# Fitting an antibody to an ASCH domain

The target is an ASCH domain-containing protein from Clostridia. The site addressed here spans helices, strands and loops, mixing aromatic side chains with charged and polar ones. The binder is an antibody Fv, made of a heavy and a light variable domain.

Target sequence: MKAITLYEPWATLVAMGEKKIETRSWATSYRGPLAIHAAASMPKWVRELCPKFAKILKIKDYNGSWLYYLEHGTGPFGKVVATCDLVACLPIRTKDELNEMAYADMGENWYVIDGNEYHFGDYTPGRYAWILKNIKPLPEPIPAKGMQRIWNWNNERMCKG

Starting antibody: VH: QVQLVQSGAEVKKPGASVKVSCKASGYTFDANAYHWVRQAPGQRLEWMGWINPSFDLEKYSQKFQGRVTITRDTSASTAYMELSSLRSEDTAVYYCAGVVGFLTRDDLEEYWGQGTLVTVSS VL: DIQMTQSPSTLSASVGDRVTITCRASQSIDNFLAWYQQKPGKAPKLLIYDASNLESGVPSRFSGSGSGTEFTLTISSLQPDDFATYYCQQMDDMPLTFGQGTKVEIK

Folding the sequences together gives this model.
């Protein structure tokens, strides 16, 4: 199965269904099953973003939240946390900072990015929106060594649905 | 190929300010973060600060004592660094570096401007 | 601030030599370290990020290793184009500090 690696908290945001679009500076022709892998570590400047994500998610008890634990080093680091389907790769054309919206090019129509999704990606024009569908969190995250870009995850013991 | 093009060399007197621009050249490119780095003659690279508008982040090295401001004009795909209250020891080449993709490890791309010489002399 | 210390400050080598440059951080930075090459009058060029990941277009004779507080840049067989100054930079915590540099000179 193909996989991509994301820093926390973005990997867990996908697993929770809060983030359904991954943004990348590069396009891919790959479509199909995709594993979401959480990076093995997290820079301190990324940890400092956890309270901002808690505000976006309207978490009332931050100290009891998964984001608090991530900020303090507890999370699914170095593990596959979810599987999904990569169904589209769309060029981002317009970012409206005032209204917190972005627009990706579907050819005849626009793919509109709004709400919380706008805050969970980098929608700078010229980047690509990778549309994820059928997101299934793993009941038990599976340790795996991540690699660059799209990589091959060999899991001989995938749970049968 | 994406290149960052910086404004030309400047000569300033002590106490003045300088504002250096950094604009993407090539296909559509609008970096989401800009680092500014300087290098005095014969010295190491020195990180000055960073902005990332996507996360409302703005951080500066305390070494500059609040004299540096980094801004972005998204409509022009241009970043600016302004350094005020210039001193002779601020004579250096000033580099911008545009960074794309702070969200994921493999999405990080880094592009450097050609550098801008700022000379501070009386 | 995280202090980054490189050694040696200057290194004399011949074409074909194996060159090793060390970078030490004043505290753990996990693997969040970059290596740059800089030639006179030019901007730095990213060689390696996250301690061991080779940037696109960088020759495979360059490699990086290490984690925590100690990191190494290796050039397996030095080429004429590799005579330059090399810098490490920590990418863990701001300010994103650089080492003092290592100048690789022809012997």
């Amino acid at each position: 199965m193909k996989a991509i690696t994301l820093y926390e908290p973005w990997a867990t945001l996908v697993a929770m269904g809060e983030k359904k679009i991954e943004t990348r500076s590069w396009a891919t022709s790959y479509r199909g099953p995709l594993a979401i892998h959480a990076a093995a570590s997290m820079p301190k400047w990324v940890r400092e973003l956890c309270p901002k994500f808690a505000k976006i998610l309207k978490i009332k008890d931050y100290n009891g939240s998964w984001l608090y634990y991530l900020e303090h080093g507890t999370g699914p680091f170095g593990k596959v946390v979810a599987t999904c389907d990569l169904v589209a790769c769309l060029p981002i054309r317009t970012k409206d900072e005032l209204n917190e919206m972005a627009y990706a090019d579907m050819g005849e129509n626009w793919y509109v990015i709004d709400g919380n999704e706008y805050h969970f990606g980098d929608y700078t024009p010229g980047r690509y929106a990778w549309i994820l569908k059928n997101i299934k969190p793993l009941p038990e995250p599976i340790p795996a060594k991540g690699m660059q870009r799209i990589w091959n995850w060999n899991n001989e013991r995938m749970c049968k649905g | 190929q994406v290149q960052l093009v910086q404004s030309g060399a400047e000569v300033k007197k002590p106490g003045a300010s300088v504002k250096v621009s950094c604009k993407a050249s090539g296909y559509t490119f609008d970096a989401n973060a800009y680092h500014w780095v300087r290098q005095a003659p014969g010295q190491r690279l020195e990180w000055m600060g960073w902005i990332n508008p996507s996360f409302d982040l703005e951080k500066y090295s305390q070494k500059f004592q609040g004299r540096v401001t980094i801004t972005r004009d998204t409509s022009a795909s241009t970043a600016y660094m302004e350094l005020s209250s210039l001193r002779s020891e601020d004579t250096a080449v000033y580099y911008c570096a545009g960074v794309v993709g702070f969200l994921t490890r493999d999405d990080l791309e880094e592009y450097w401007g050609q550098g801008t010489l700022v000379t501070v002399s009386s | 601030d995280i202090q980054m210390t490189q050694s040696p400050s200057t290194l004399s080598a011949s074409v074909g030599d194996r060159v090793t440059i060390t970078c030490r951080a004043s505290q753990s930075i996990d693997n969040f370290l970059a290596w740059y090459q800089q030639k006179p009058g030019k901007a730095p060029k990213l060689l390696i990020y996250d301690a061991s990941n080779l940037e696109s277009g960088v020759p495979s004779r360059f490699s990086g290793s290490g984690s925590g507080t100690e990191f190494t840049l290796t050039i397996s067989s030095l080429q004429p184009d590799d005579f330059a100054t090399y810098y490490c930079q920590q990418m863990d915590d701001m300010p994103l500090t650089f080492g003092q540099g290592t100048k690789v000179e022809i012997k």

All structures here are models, and every effect on binding is a prediction rather than a measurement. Numbering runs sequentially along each chain, without an antibody numbering scheme. Antibody residues are marked heavy or light, and unmarked residues belong to the target.

At the start, heavy CDR-H3 reaches W10, Y7, R24 and their neighbors, while light CDR-L1 and CDR-L3 lie along the stretch from S41 to W45. Each step modifies the baseline, meaning the best design so far.

## 1. What happens with heavy S54A/G101R/E109K and light D92E?

The variant ranks far lower and is set aside. In the baseline, heavy E109 hydrogen-bonds to S25, and light D92 bonds to the backbone of K44 and W45. Heavy S54 and G101 only graze the target. The new arginine adds bulk and the lysine reverses a charge, but the variant cannot be placed reliably, so the cause stays open.

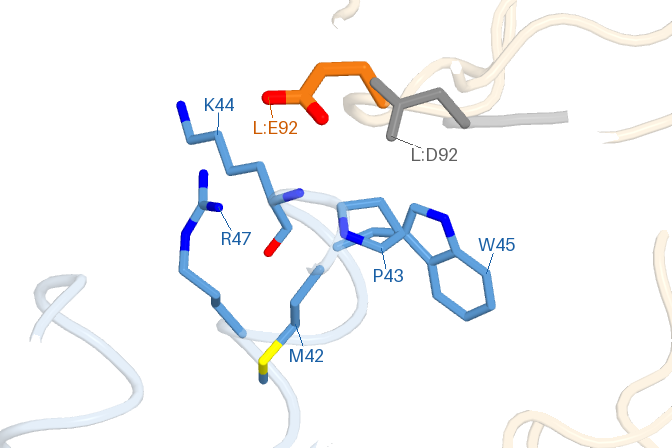
Light D92E beside target P43, K44 and W45, with the old side chain gray, the new one orange and target residues blue. Each close-up shows one of several predicted models, with close polar atoms joined by dashes; the text counts only contacts that most of the models share.

## 2. How does heavy D30N/F102L/T104I/D106Y fare?

It is a poorer predicted binder, so the baseline stays. Heavy T104 packs against L6 and hydrogen-bonds to R24, whereas isoleucine, lacking a hydroxyl, just brushes Y7. Tyrosine at heavy 106 trades Q148 and R149 for T5. Heavy 102 shifts from W45 to G121 and D122, and heavy 30 stays peripheral. The lost polar contacts are a plausible cause.

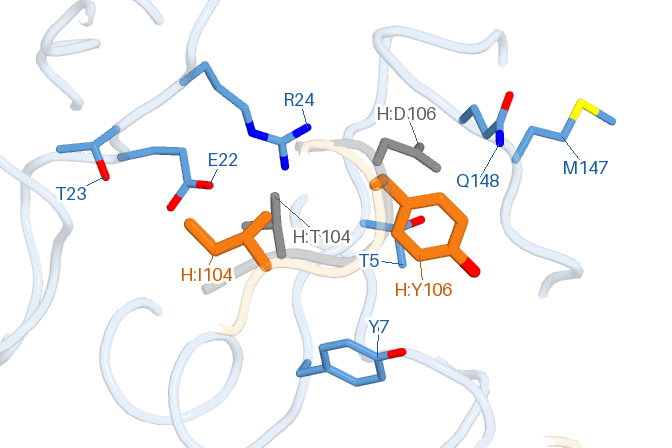
Heavy D106Y and T104I near target T5, Y7, R24 and Q148.

## 3. What does heavy N32S do?

This change is predicted to improve binding and enters the baseline. In CDR-H1, asparagine both packs against D122 and hydrogen-bonds to it, while serine keeps just the bond. A compact hydroxyl may serve this carboxylate with less crowding. Elsewhere, the salt bridge to K44 passes from light D93 to light D92.

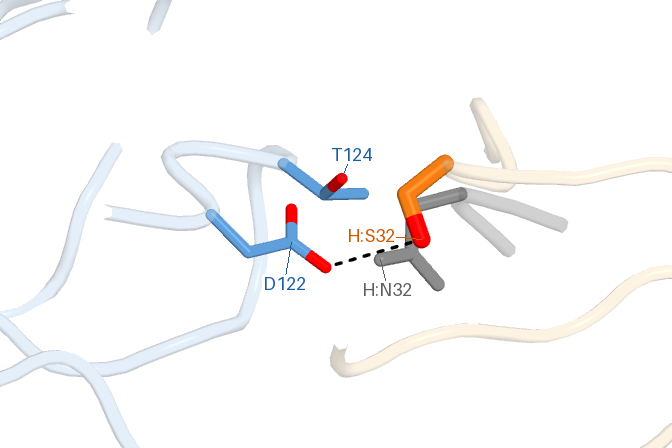
Heavy N32S with target D122 and T124.

## 4. Does light L96F make a difference?

Predicted binding is about the same, and the change is not kept. This CDR-L3 leucine has no lasting target contact, while phenylalanine reaches W45. Light M94 loses its own contact with that tryptophan, so one hydrophobic partner may simply replace another.

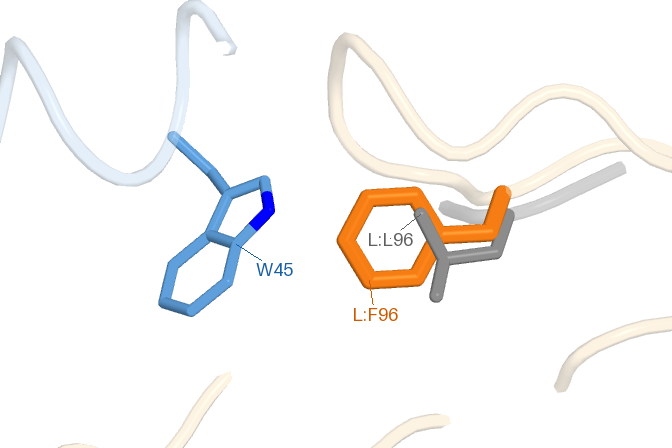
Light L96F with target W45.

## 5. What comes of heavy D107L with light N31S/F32Y/D92M?

The set is predicted to diminish binding sharply and is dropped. Heavy D107 hydrogen-bonds to S25 and forms a salt bridge with R127, which a leucine side chain cannot do. Methionine likewise removes the charge that light D92 offers K44. Light F32 lies against Y7 and S41 through P43, while light N31 has little contact. No dependable complex emerges to separate these effects.

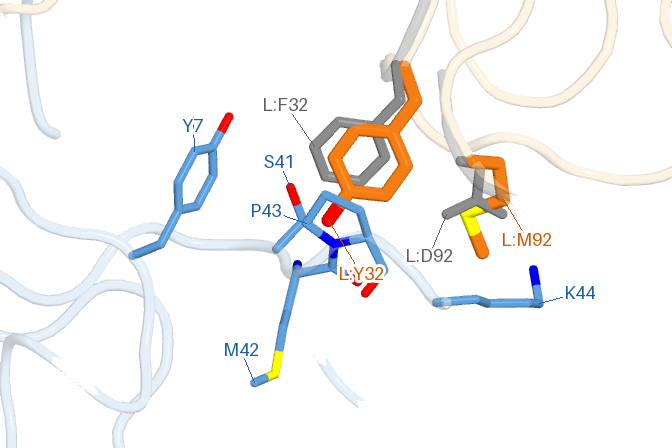
Light F32Y and D92M, overlaid on the baseline pose, near target Y7, S41, P43 and K44.

## 6. Where does heavy G101R/D106L lead?

It ranks far below the baseline, with no credible binding pose. Heavy D106 pairs with R24 and hydrogen-bonds to the R149 backbone, so leucine puts a hydrocarbon in a polar, positive setting. Arginine at heavy 101 could also crowd the loop or repel nearby R127. Neither change is kept.

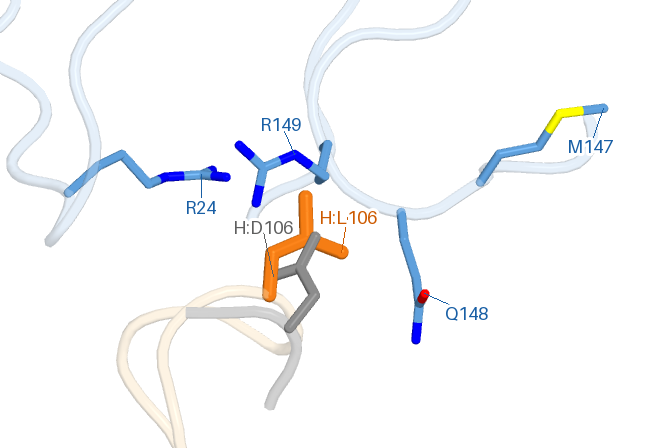
Heavy D106L among target R24, Q148 and R149.

## 7. What is the effect of heavy T28G?

The ranking is essentially unchanged, and threonine stays. Neither residue makes steady target contact from this CDR-H1 position, which probably explains why losing the side chain matters so little.

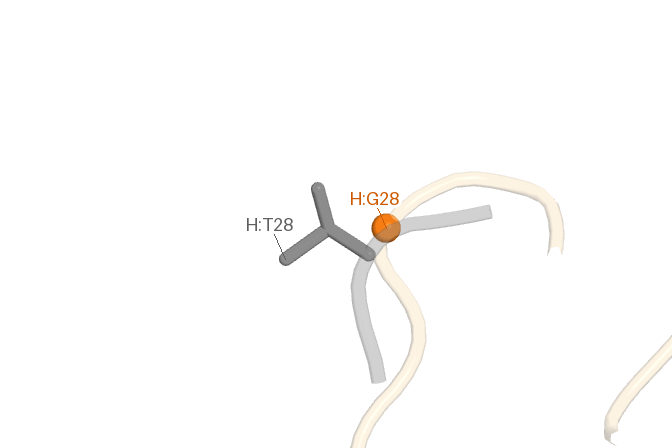
Heavy T28G, with no target residue close enough to be drawn.

## 8. How about heavy F102L with light N31Q/N53L/D92K?

This is a much poorer predicted binder and is discarded. Light D92K puts a positive charge where aspartate pairs with K44, which suggests repulsion. Light N53 rests against Q148, while heavy F102 and light N31 make only glancing contacts. The variant's placement is too uncertain to test that explanation.

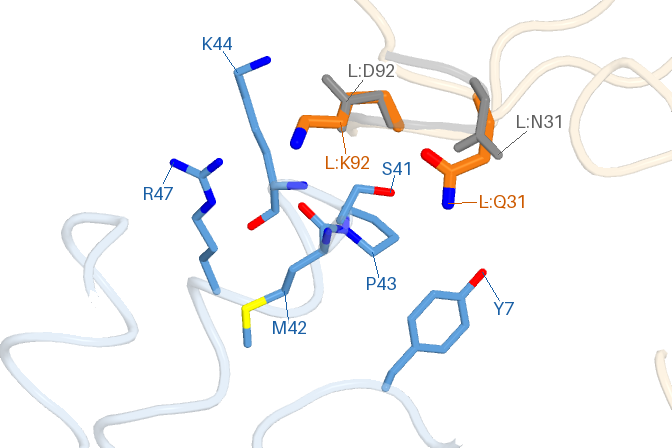
Light D92K and N31Q, overlaid on the baseline pose, near target S41, K44 and R47.

## 9. What follows from heavy A31M and light F32H?

Together they are predicted to impair binding severely, and the baseline stands. Light F32 packs against Y7, S41, M42 and P43, a largely nonpolar patch that may suit the smaller, more polar histidine poorly. Methionine also adds bulk where heavy A31 skims T124. With no reliable pose, either could be responsible.

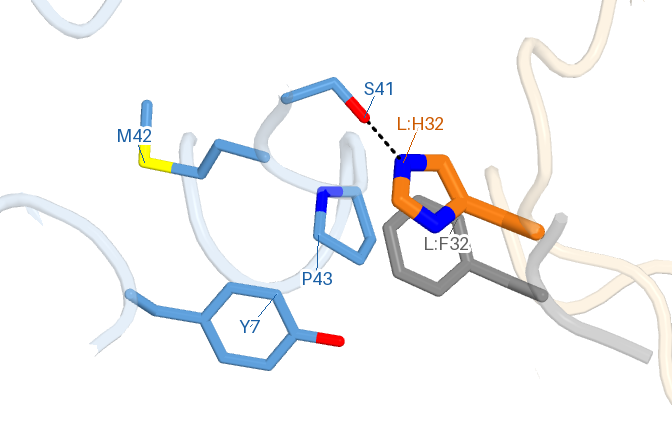
Light F32H with target Y7, S41, M42 and P43.

## 10. What do heavy W50I/F102Q and light D30H/D93Y bring?

The design ranks much lower and is left behind. Heavy W50 in CDR-H2 packs against W45, and isoleucine offers no comparable flat ring. Light D93Y removes a negative charge beside K44, while heavy F102 and light D30 have only marginal contacts to lose. Poorer packing is possible, but the modeled complex is too uncertain to show it.

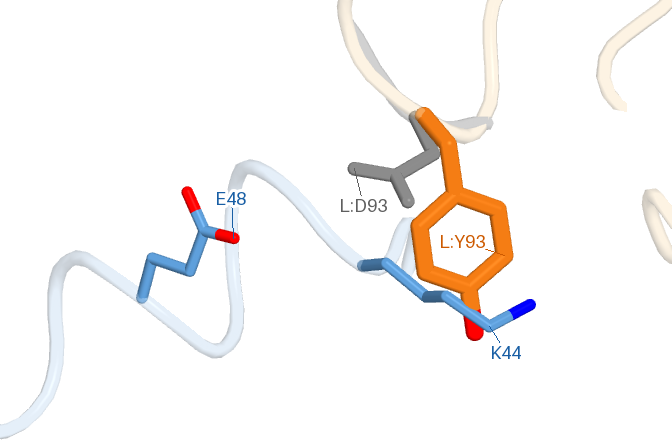
Light D93Y, overlaid on the baseline pose, with target K44 and E48.

## 11. How do heavy G101P and light D92N compare with the baseline?

They make a far poorer predicted binder, with no well-defined pose, and are dropped. Heavy G101 lies near D122 and R127, and proline would restrict its backbone and remove its amide hydrogen. Asparagine keeps the size of light D92 but loses the charge facing K44. Either loop shape or charge could matter.

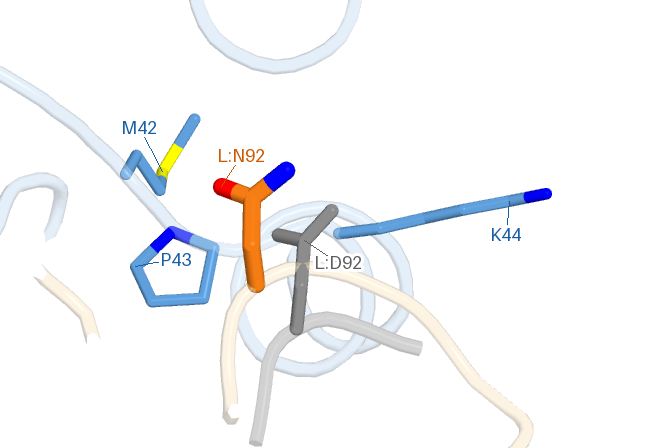
Light D92N next to target M42, P43 and K44.

## 12. What does heavy D107W change?

On its own it is predicted to impair binding greatly, so aspartate stays. Tryptophan packs against W26 and R149, but gives up the hydrogen bonds to S25 and the salt bridge with R127. Heavy V100 also loses contact with R127. Added surface apparently cannot replace a small, well-paired carboxylate here.

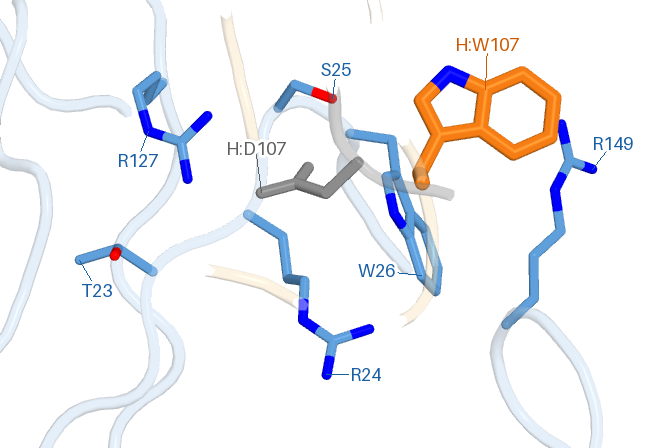
Heavy D107W among target R24, S25, W26, R127 and R149.

## 13. What results from heavy D30T/F102H/L103Y with light D92Y?

The combination ranks far lower and is not adopted. Tyrosine at light 92 keeps the backbone-to-backbone bonds with K44 and W45 and adds a hydrogen bond to R47, while light D93 takes over the K44 salt bridge. Heavy H102 reaches W10, heavy Y103 touches W10 and W45, and heavy T30 remains marginal. Heavy S32 loses its bond to D122 and heavy V100 leaves R127, but the contacts do not clearly explain so large a drop.

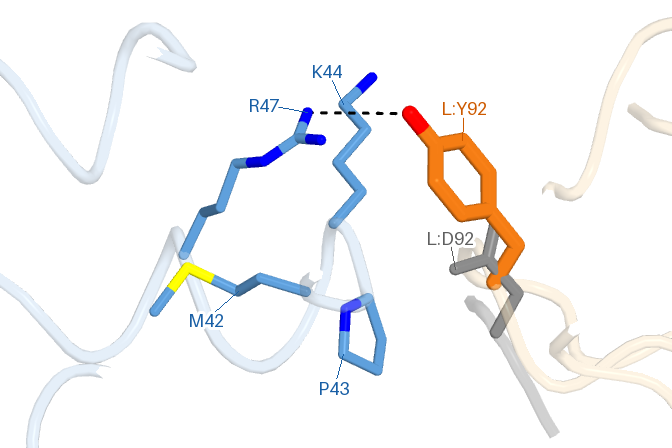
Light D92Y beside target P43, K44 and R47.

## 14. What happens with heavy T104S/R105P and light M94L/L96F?

This set is predicted to boost binding and becomes the baseline. Heavy T104 and R105 only brush the target beforehand. Now serine hydrogen-bonds to E22 and R24, and proline packs along T5, L6 and Y7, perhaps also steadying CDR-H3. Light F96 takes over contact with W45 from light 94, and heavy F55 reaches that ring too. Light L96F alone was neutral, so the gain probably needs at least one of the other changes.

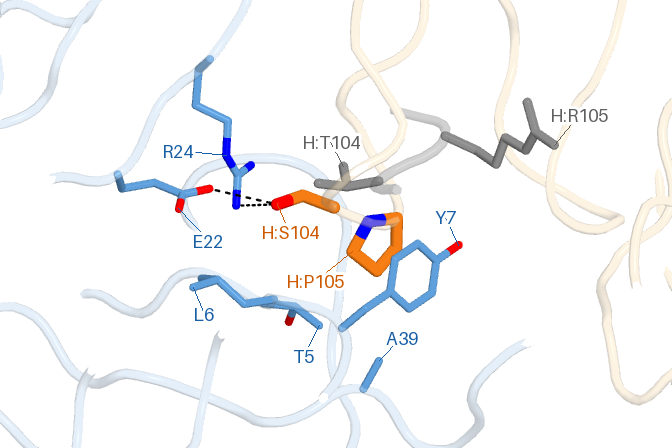
Heavy T104S and R105P with target T5, L6, Y7, E22 and R24.

## 15. How do heavy G101L/D106H and light D50F/D93Q perform?

They are predicted to diminish binding markedly and are discarded. The set removes the carboxylates that link heavy D106 to R24, light D50 in CDR-L2 to Y7, and light D93 to K44. It also enlarges heavy G101. Any relief of repulsion between light D93 and E48 seems insufficient, though no trustworthy pose shows what happens.

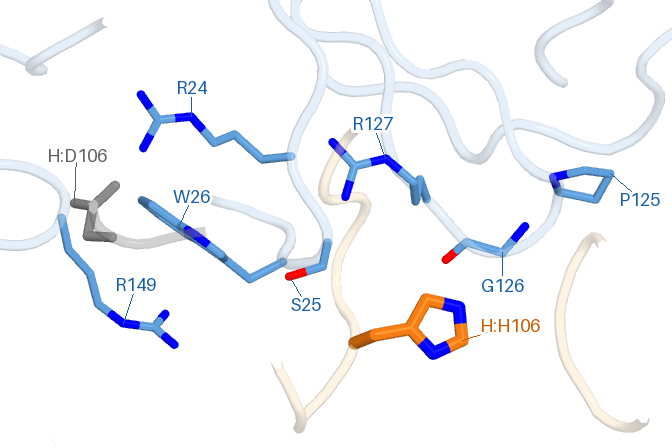
Heavy D106H, overlaid on the baseline pose, near target R24, S25, R127 and R149.

## 16. What do heavy S54L and light N53T do together?

The pair gives a better predicted binder and is carried forward. Light N53 merely packs against Q148, whereas threonine hydrogen-bonds to it. Heavy 54 stays at the edge of the interface, grazing G121 instead of K95 and D122. The heavy G101 backbone gains a bond to D122, and heavy V100 moves from R127 to T124. The new hydrogen bonds may explain the gain, but neither change is tested alone.

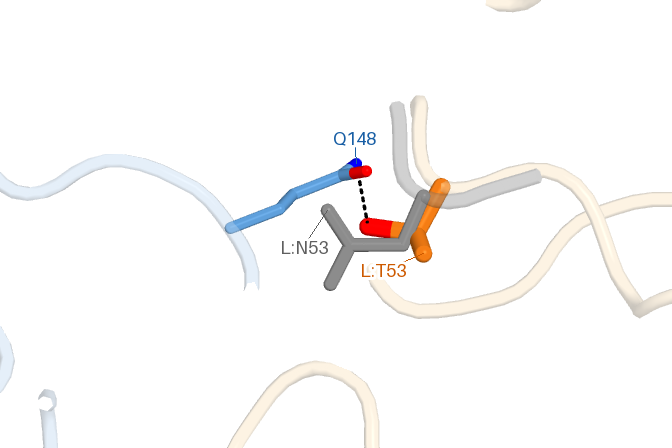
Light N53T with target Q148.

## 17. What about heavy G101M with light D92V?

This variant ranks far lower, lacks a convincing pose and is not kept. Both original residues bond through their backbones, heavy G101 to D122 and light D92 to K44 and W45. A long methionine or a branched valine might disturb that close approach, although their effects cannot be separated.

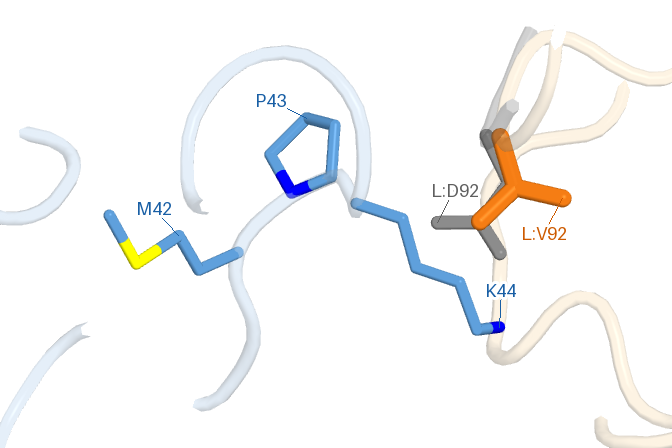
Light D92V, overlaid on the baseline pose, with target M42, P43 and K44.

## The resulting design

The best design overall comes from step 16 and carries heavy N32S/S54L/T104S/R105P and light N53T/M94L/L96F. It ranks far higher than the start, and its interface is modeled with confidence.

Final sequence: VH: QVQLVQSGAEVKKPGASVKVSCKASGYTFDASAYHWVRQAPGQRLEWMGWINPLFDLEKYSQKFQGRVTITRDTSASTAYMELSSLRSEDTAVYYCAGVVGFLSPDDLEEYWGQGTLVTVSS VL: DIQMTQSPSTLSASVGDRVTITCRASQSIDNFLAWYQQKPGKAPKLLIYDASTLESGVPSRFSGSGSGTEFTLTISSLQPDDFATYYCQQMDDLPFTFGQGTKVEIK

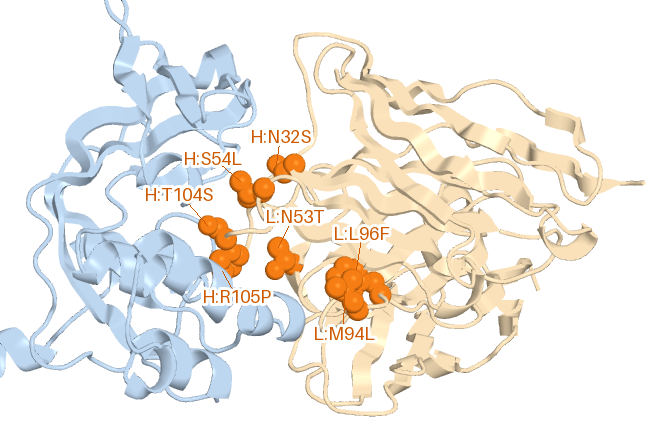
The whole final complex, with the target pale blue, the binder pale orange and side chains that differ from the start as orange spheres.

## What this target wants from a binder

The predictions favor an acidic CDR-H3 facing the target's arginines. Heavy D107, paired with S25 and R127, has the clearest support, and heavy D106 adds contacts to R24 and the R149 backbone.

They also favor small hydroxyl side chains at polar contacts: heavy S32 for D122 and T124, heavy S104 for E22, and light T53 for Q148. Only the first is supported by an isolated change.

Nonpolar and aromatic residues cover the rest. Heavy W50, F55 and F102 and light L94 and F96 surround W45. Heavy F55 and L103 meet W10, heavy P105 lies along T5 through Y7, and light F32 rests on Y7 and S41 through P43.

The models argue for keeping heavy G101 and light D92, whose backbones bond to the target. Every variant replacing either ranks far lower, though always with other changes present. Above all, the predictions discourage trading a well-paired aspartate for a bulky, uncharged side chain, even one that finds new contacts.